The target is a bacterial GST N-terminal domain-containing protein.

Target sequence: MSETQEVTVYSRNHCPYCDQVKKYLQTNNIEYVEKNVELNEAFAEELWNMGMQSVPVTVIGENKILGMNVTKFKQVLNL

Starting nanobody (VHH), numbered sequentially along the chain: EVQLVESGGGLVQPGRSLTLSCAASGSDSRFDTTGWYRQAPGKQRELVAAILLHFTRYADSVKGRFTISRDNAKNSIYLQMNSLRPEDTALYYCARLSLDAYGENYWGQGTQVTVSS

Co-folded model of the target and the binder:
């Protein structure tokens, strides 16, 4: 419960899978912060420092979920 | 289809310089991350330098010593490596990695850089 309070979605413009992740979180009433890597170099650097080079990436506590992975989202968010 | 060919590796003494080149063929996407990665024996492959959109990223260990550049006319990227150290010894790969999670990634065959007395 406490670890699911901070949800961050790394995204880009014109990204259908990014849109799917955001819609999934919204539909499940999960608040999130969006970090669009096109808007700020710091967001791209954060993504790279996690060992990632693709979007969407959803960070929930210690978990980093690449892409739109409903099974992983359910497990991590207890849905 | 994209093909990536690296060149410029070799054996050099510490403190010397090398320039790596990567010529690419095939279509380009402005959302691809294009750059250099390296893998030393017994270690995981790591980022060295990359270009995404108009941003560049360097590994902390190479900042101030290595510079990535791109020549769009030649469809090529370069890595200028100055002040080389023994710990820079690795197989260096050119890569074009999709910014989309399910997109295609392309890797070159690698070019060996060895920094030794």
């Amino acid at each position: 419960m406490s670890e699911t309070q901070e949800v961050t979605v790394y995204s880009r413009n014109h990204c259908p899978y990014c849109d799917q992740v955001k819609k999934y979180l919204q539909t499940n009433n999960i608040e999130y912060v969006e970090k669009n890597v096109e808007l700020n170099e710091a967001f791209a650097e954060e993504l790279w420092n996690m060992g990632m080079q693709s979007v969407p990436v959803t960070v929930i506590g210690e978990n980093k979920i690449l892409g739109m992975n409903v099974t992983k989202f359910k497990q991590v968010l207890n849905l | 289809e994209v093909q990536l060919v690296e060149s410029g590796g070799g054996l050099v003494q510490p403190g010397r310089s090398l320039t790596l080149s990567c010529a690419a063929s095939g279509s380009d996407s402005r959302f691809d991350t294009t750059g250099w990665y390296r893998q030393a024996p017994g270690k995981q492959r790591e980022l060295v330098a990359a270009i995404l959109l108009h941003f560049t990223r360097y590994a902390d260990s190479v900042k101030g010593r290595f510079t990535i550049s791109r020549d769009n006319a030649k469809n090529s990227i370069y890595l200028q490596m100055n002040s080389l150290r023994p710990e820079d010894t690795a197989l260096y790969y050119c890569a074009r990695l999709s910014l989309d999670a399910y997109g295609e990634n392309y890797w070159g065959q690698g070019t060996q850089v060895t920094v030794s007395s």

All structures and effects on binding described here are inferred by computation, and none is measured.

## Alanine 101 to asparagine

The first variant changes A to N at position 101, in the binder's CDR3. The alanine lies against target L66 and forms a backbone-to-backbone hydrogen bond with target V55. The variant ranks far lower than the starting sequence, which remains the working design. The model cannot place it reliably on the target, so its contacts are unknown. A larger, polar side chain probably fits poorly where the backbones meet beside a leucine.

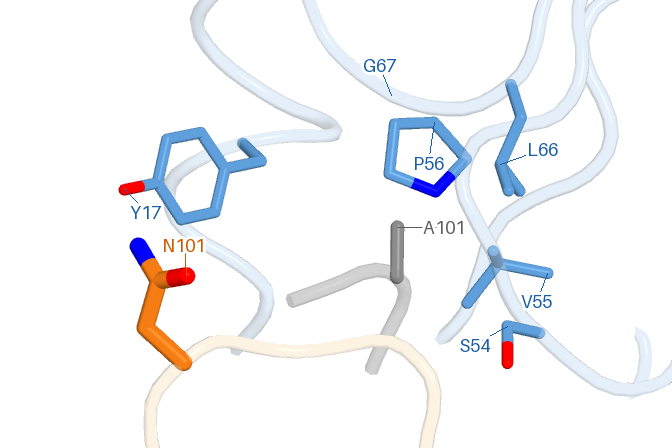
A to N at binder position 101, overlaid on the earlier pose, with the old side chain gray, the new one orange and target residues, including V55 and L66, blue. Each close-up shows one of several predicted models, with close polar atoms joined by dashes; the text goes by what most predictions agree on, which may be fewer bonds.

## Tyrosine 102 to histidine

The neighboring CDR3 residue changes from Y to H at position 102. The tyrosine contacts target Y17 and G67 and hydrogen bonds to the backbone of M68. This substitution is predicted to impair binding severely and is not kept. No dependable bound structure emerges, but the smaller, more polar ring may be unable to cover the same surface or reach the M68 backbone.

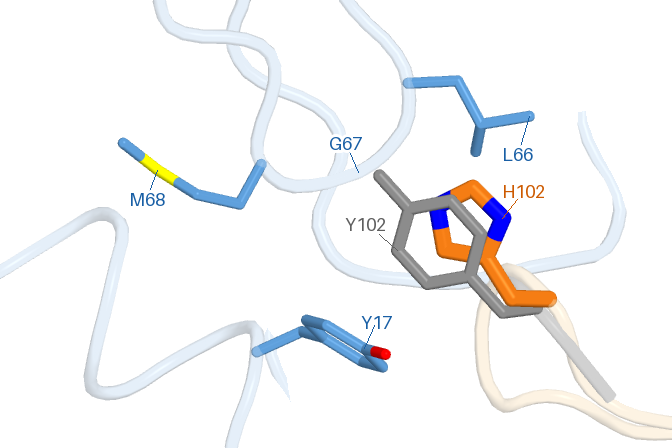
Y to H at binder position 102, with target Y17, L66, G67 and M68.

## Threonine 33 to glutamate

In CDR1, T to E at position 33 replaces a residue that rests against W48, on a target helix. The variant is predicted to bind worse, and threonine stays. The glutamate only grazes target Q53, and binder S98 loses its backbone hydrogen bond to target S54. A long, charged side chain is likely a poorer partner for the tryptophan ring than compact threonine.

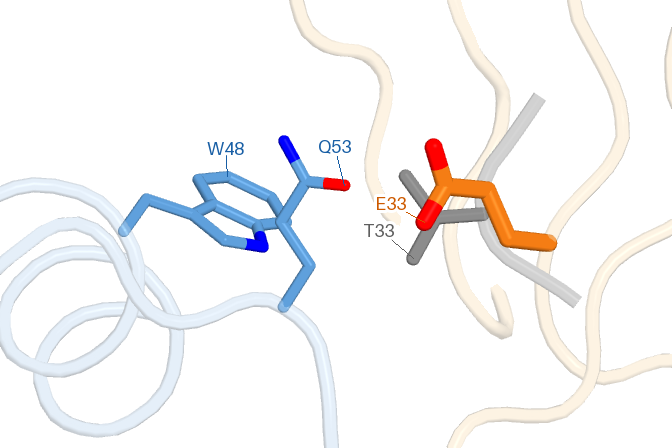
T to E at binder position 33, with target W48 and Q53.

## Phenylalanine 31 to proline

Also in CDR1, F to P at position 31 removes an aromatic ring that touches target E38. The ranking is essentially unchanged, and the working design keeps phenylalanine. Proline makes no persistent contact with the target, which suggests that the ring's contact with E38 contributes little in this design.

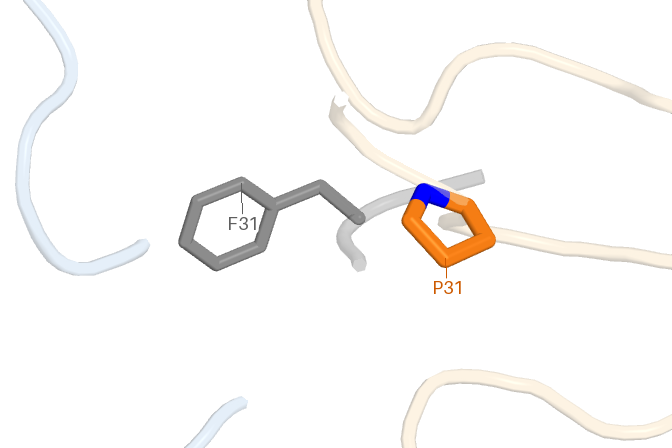
F to P at binder position 31, with the earlier binder overlaid on the new pose.

## Leucine 52 to tyrosine

This variant changes L to Y at position 52, in CDR2, where the leucine contacts target W48. It ranks higher and becomes the working design. Tyrosine retains W48 and also reaches target A44, one helical turn away. Elsewhere, binder L53 gains contact with target E41, and binder L99 with target V37. The longer side chain plausibly covers more of the helix's nonpolar face.

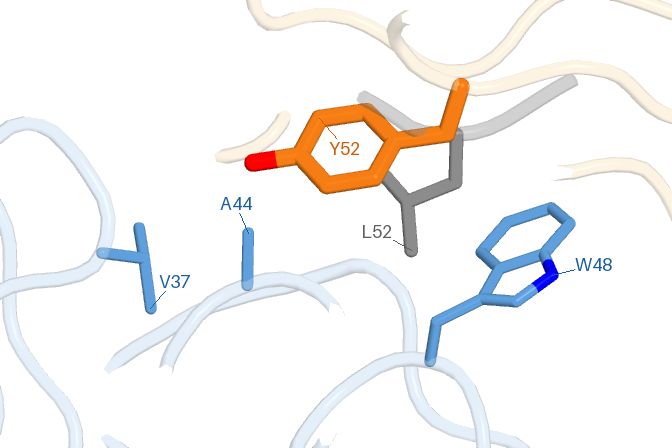
L to Y at binder position 52, with the earlier binder overlaid on the new pose beside target V37, A44 and W48.

## Serine 98 to threonine

In CDR3, S to T at position 98 adds a methyl group to a residue that has a backbone hydrogen bond with target S54. The substitution is computed to be strongly unfavorable and is dropped. Threonine keeps the same bond, so the contacts do not explain the result. Its branching next to the backbone may disfavor the shape this loop needs.

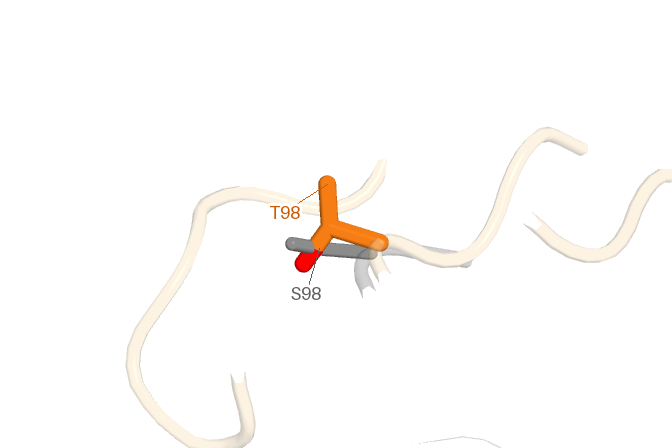
S to T at binder position 98, with no target residue near enough to be drawn.

## Serine 98 to glycine

The substitution of S to G at position 98 removes the side chain from the same residue, whose link to target S54 is a backbone hydrogen bond. By the model, this variant is far less likely to bind, and serine is retained. Its placement on the target is uncertain. Glycine allows many more backbone conformations and may leave CDR3 too flexible to hold its binding shape.

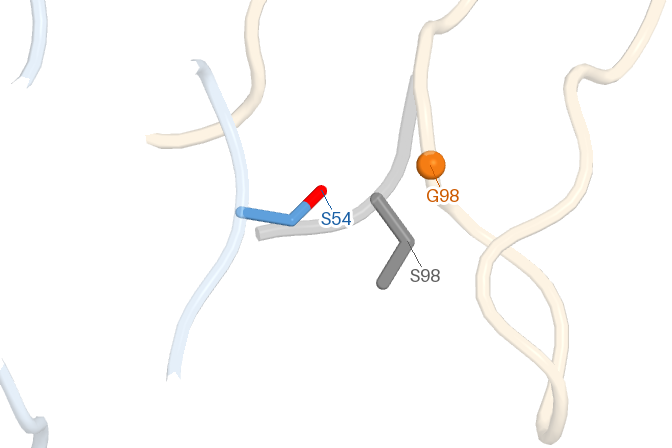
S to G at binder position 98, overlaid on the earlier pose beside target S54.

## Leucine 99 to tryptophan

Next comes L to W at position 99, in CDR3. The leucine sits among target loop residues R12, V37, S54 and V55, and its backbone hydrogen bonds to that of V55. The variant ranks far lower and is set aside.

Tryptophan preserves the backbone bond and the contacts with V37 and S54, and extends to target A44, L47 and Q53, but no longer packs against R12 or V55. Binder R57 also gains a hydrogen bond to Q53. The bulky ring probably fits this space less well than leucine, despite its wider reach.

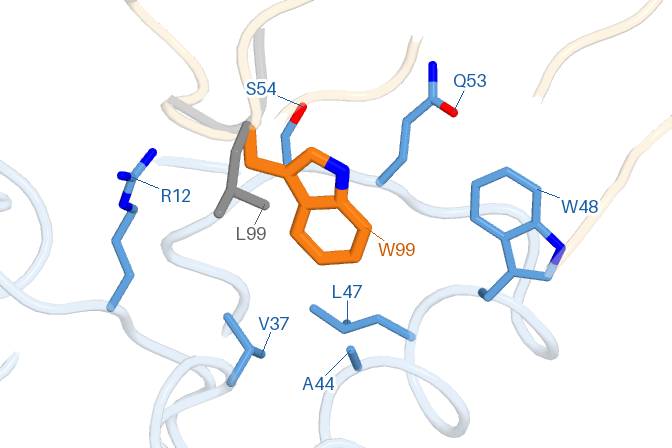
L to W at binder position 99, with target residues including R12, V37, A44, L47 and Q53.

## Aspartate 28 to isoleucine

In CDR1, D to I at position 28 replaces an acidic residue that has no sustained contact with the target. The substitution is predicted to improve binding and joins Y52 in the working design. Isoleucine makes no lasting contact either, so the interface offers no direct explanation. An effect on the shape of CDR1 is possible, as is reduced repulsion from target E38 and E41.

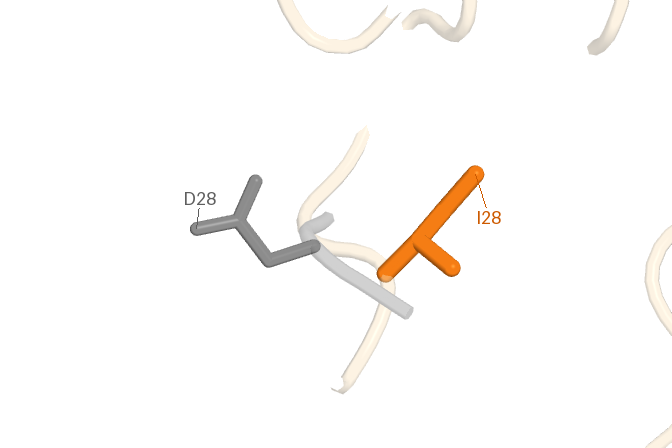
D to I at binder position 28, with no target residue close enough to appear.

## Serine 98 to proline

This variant changes S to P at position 98. In the current working design, the serine only brushes target Q53 and S54. Predicted binding is about the same, and the substitution is not carried forward. Proline shows a backbone hydrogen bond with S54. Its tolerance, set against the results for threonine and glycine, suggests that backbone geometry matters more here than the serine hydroxyl.

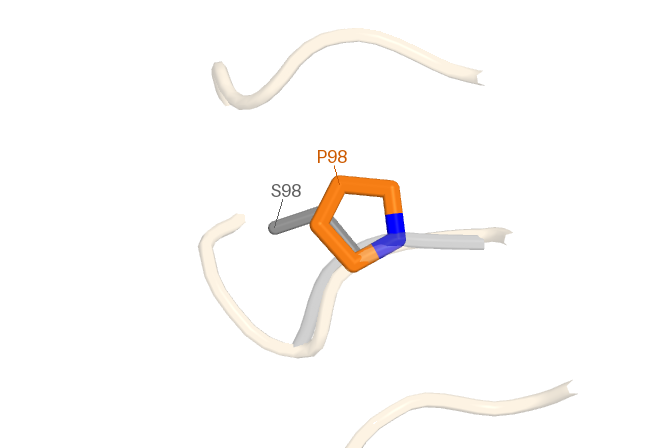
S to P at binder position 98, with no target residue within drawing range.

## Aspartate 100 to glutamate

The substitution of D to E at position 100 lengthens the CDR3 side chain that forms a salt bridge with target R12. It is computed to be unfavorable, so aspartate remains. Glutamate keeps the salt bridge and also lies against R12, while binder R30 gains a salt bridge with target E41. These contacts do not account for the decline, though ordering a longer, more flexible side chain may carry a cost.

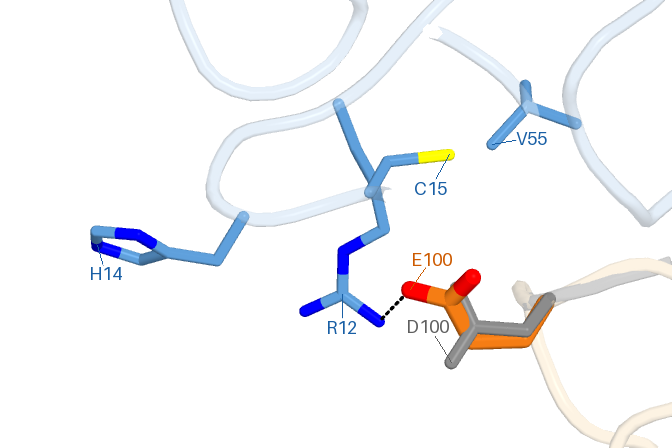
D to E at binder position 100, with target R12, H14, C15 and V55.

## Leucine 99 to phenylalanine

Here the change is L to F at position 99. In the working design, the leucine touches target R12, S54 and V55 and shares a backbone hydrogen bond with V55. The variant is predicted to bind worse and is not adopted.

Phenylalanine keeps these interactions and adds target V37, L47 and Q53. Binder F31 also gains V37, but binder T33 loses target W48. As with tryptophan, a larger aromatic group seems to be accommodated only at some expense to the overall fit.

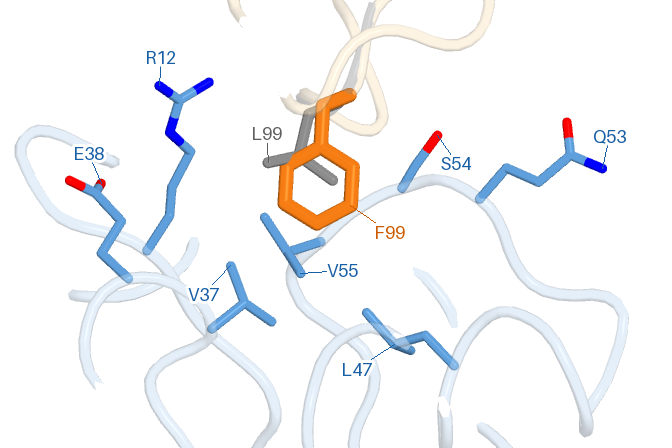
L to F at binder position 99, with target residues including R12, V37, L47, Q53 and V55.

## Tyrosine 52 to methionine

In CDR2, Y to M at position 52 replaces the ring that spans target A44 and W48. The variant ranks higher and becomes the working design, with I28 retained. Methionine contacts the same residues, while binder R30 gains a salt bridge with target E41 and binder F31 gains contact with target V37. A slender, flexible side chain may cover the helix while letting CDR1 settle more closely.

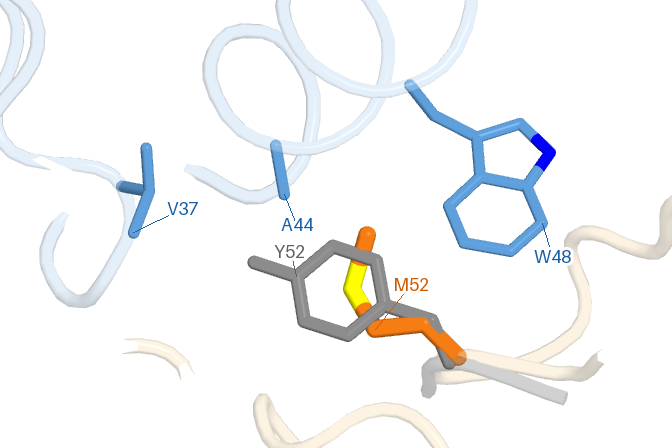
Y to M at binder position 52, with target V37, A44 and W48.

## Phenylalanine 31 to leucine

This variant changes F to L at position 31, where the CDR1 ring now meets target V37, E38 and A44. It ranks about level with the working design, which is unchanged. Leucine keeps V37 and E38 but not A44, and binder L99 loses its contact with target S54. Together with the earlier proline variant, this suggests that position 31 does not require an aromatic ring.

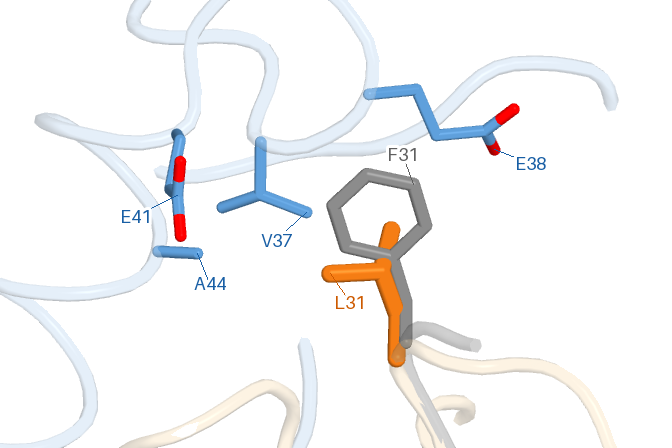
F to L at binder position 31, with target V37, E38, E41 and A44.

## Tyrosine 102 to isoleucine

In CDR3, Y to I at position 102 replaces the residue that lies against target Y17 and G67 and hydrogen bonds to the M68 backbone. The substitution is predicted to impair binding and is not kept. Isoleucine touches only Y17, and binder F31 loses target V37. Nonpolar contact with Y17 alone appears insufficient to replace the reach and hydrogen bonding of tyrosine.

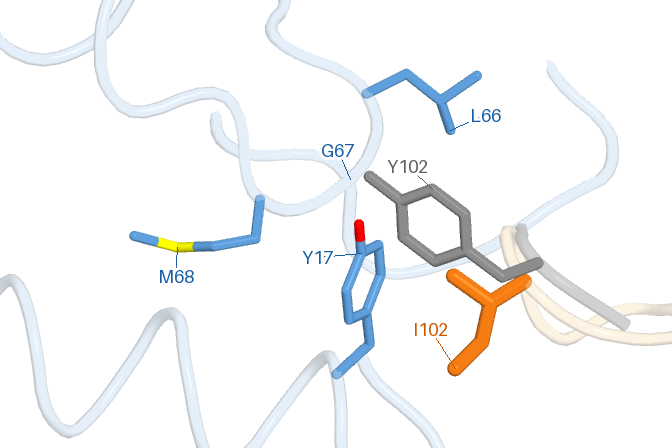
Y to I at binder position 102, with target Y17, L66, G67 and M68.

## Methionine 52 to valine

The substitution of M to V at position 52 shortens the CDR2 side chain that contacts target A44 and W48. The variant is predicted to bind far worse, and methionine stays.

Valine touches W48 but not A44. In CDR1, R30 loses its salt bridge with target E41, F31 loses target V37, and T33 loses target Q53. New contacts from binder L53 to V37, and from binder F55 to E41 and A44, apparently do not compensate. A short, branched residue probably underfills the site and shifts how the binder sits.

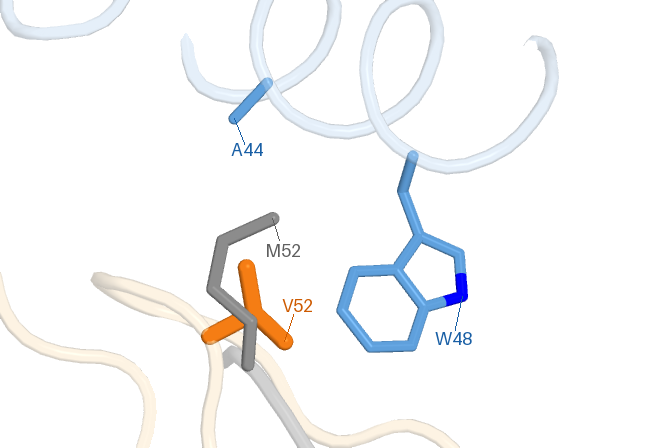
M to V at binder position 52, with target A44 and W48.

## Tyrosine 102 to leucine

This variant changes Y to L at position 102, again removing the residue that contacts target Y17 and G67 and bonds to the M68 backbone. By the model it is less likely to bind, so tyrosine is retained. Like isoleucine, leucine reaches only Y17. Their agreement points to the missing ring and hydroxyl as the likely cause, although neither variant separates those features.

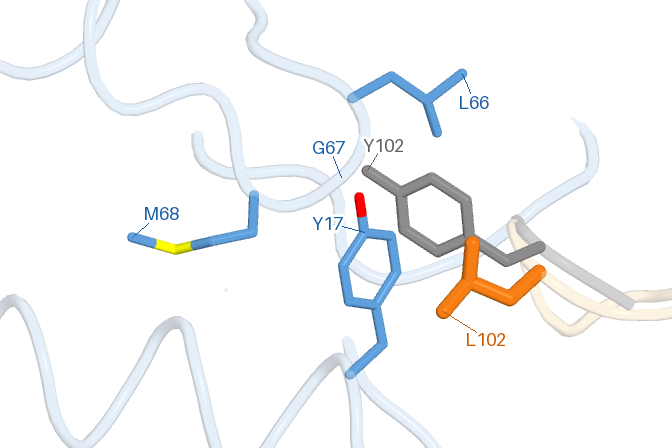
Y to L at binder position 102, with target Y17, L66, G67 and M68.

## The resulting design and the target's preferences

The best design of the series carries D to I at position 28 and L to M at position 52, the latter reached through tyrosine. It ranks far higher than the start, and its interface is modelled with confidence.

Final sequence: EVQLVESGGGLVQPGRSLTLSCAASGSISRFDTTGWYRQAPGKQRELVAAIMLHFTRYADSVKGRFTISRDNAKNSIYLQMNSLRPEDTALYYCARLSLDAYGENYWGQGTQVTVSS

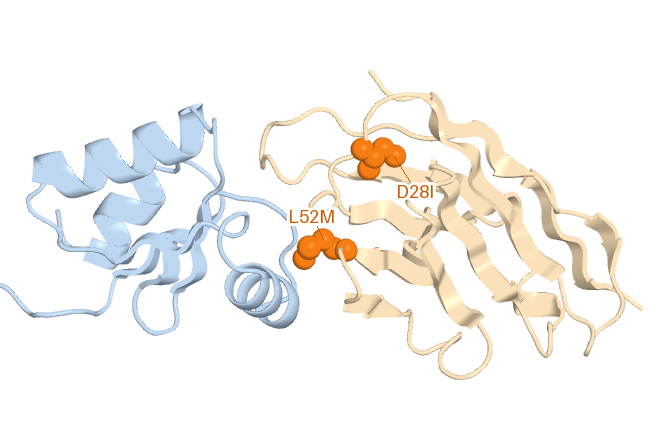
The whole final complex, with the target pale blue, the binder pale orange and the side chains that differ from the start as orange spheres.

The predictions favor a CDR3 that fits closely against the target's loops, with binder L99 and A101 hydrogen bonding to the backbone of target V55. Leucine is preferred to bulky aromatics at position 99, and small alanine to asparagine at 101. Aspartate at 100 is favored over glutamate as the partner for target R12. At 102, tyrosine spans target Y17, G67 and the M68 backbone, and histidine, isoleucine and leucine all rank lower. Position 98 accepts serine or proline, whereas threonine and glycine are strongly disfavored.

Against the target helix bearing A44 and W48, the predictions favor a long, largely nonpolar side chain at binder position 52 that reaches both residues, with methionine the best of those tried. Binder T33, A50, F55, T56 and R57 also engage W48, and R30 pairs with target E41, but of these only T33 is varied, and it is preferred to glutamate. Position 31 is tolerant of the changes tried, and position 28 favors isoleucine over aspartate without steady contact. The computed results argue against short, branched valine at 52, negative charge at 33 and added bulk at positions 99 to 101, even where a larger side chain touches more of the target.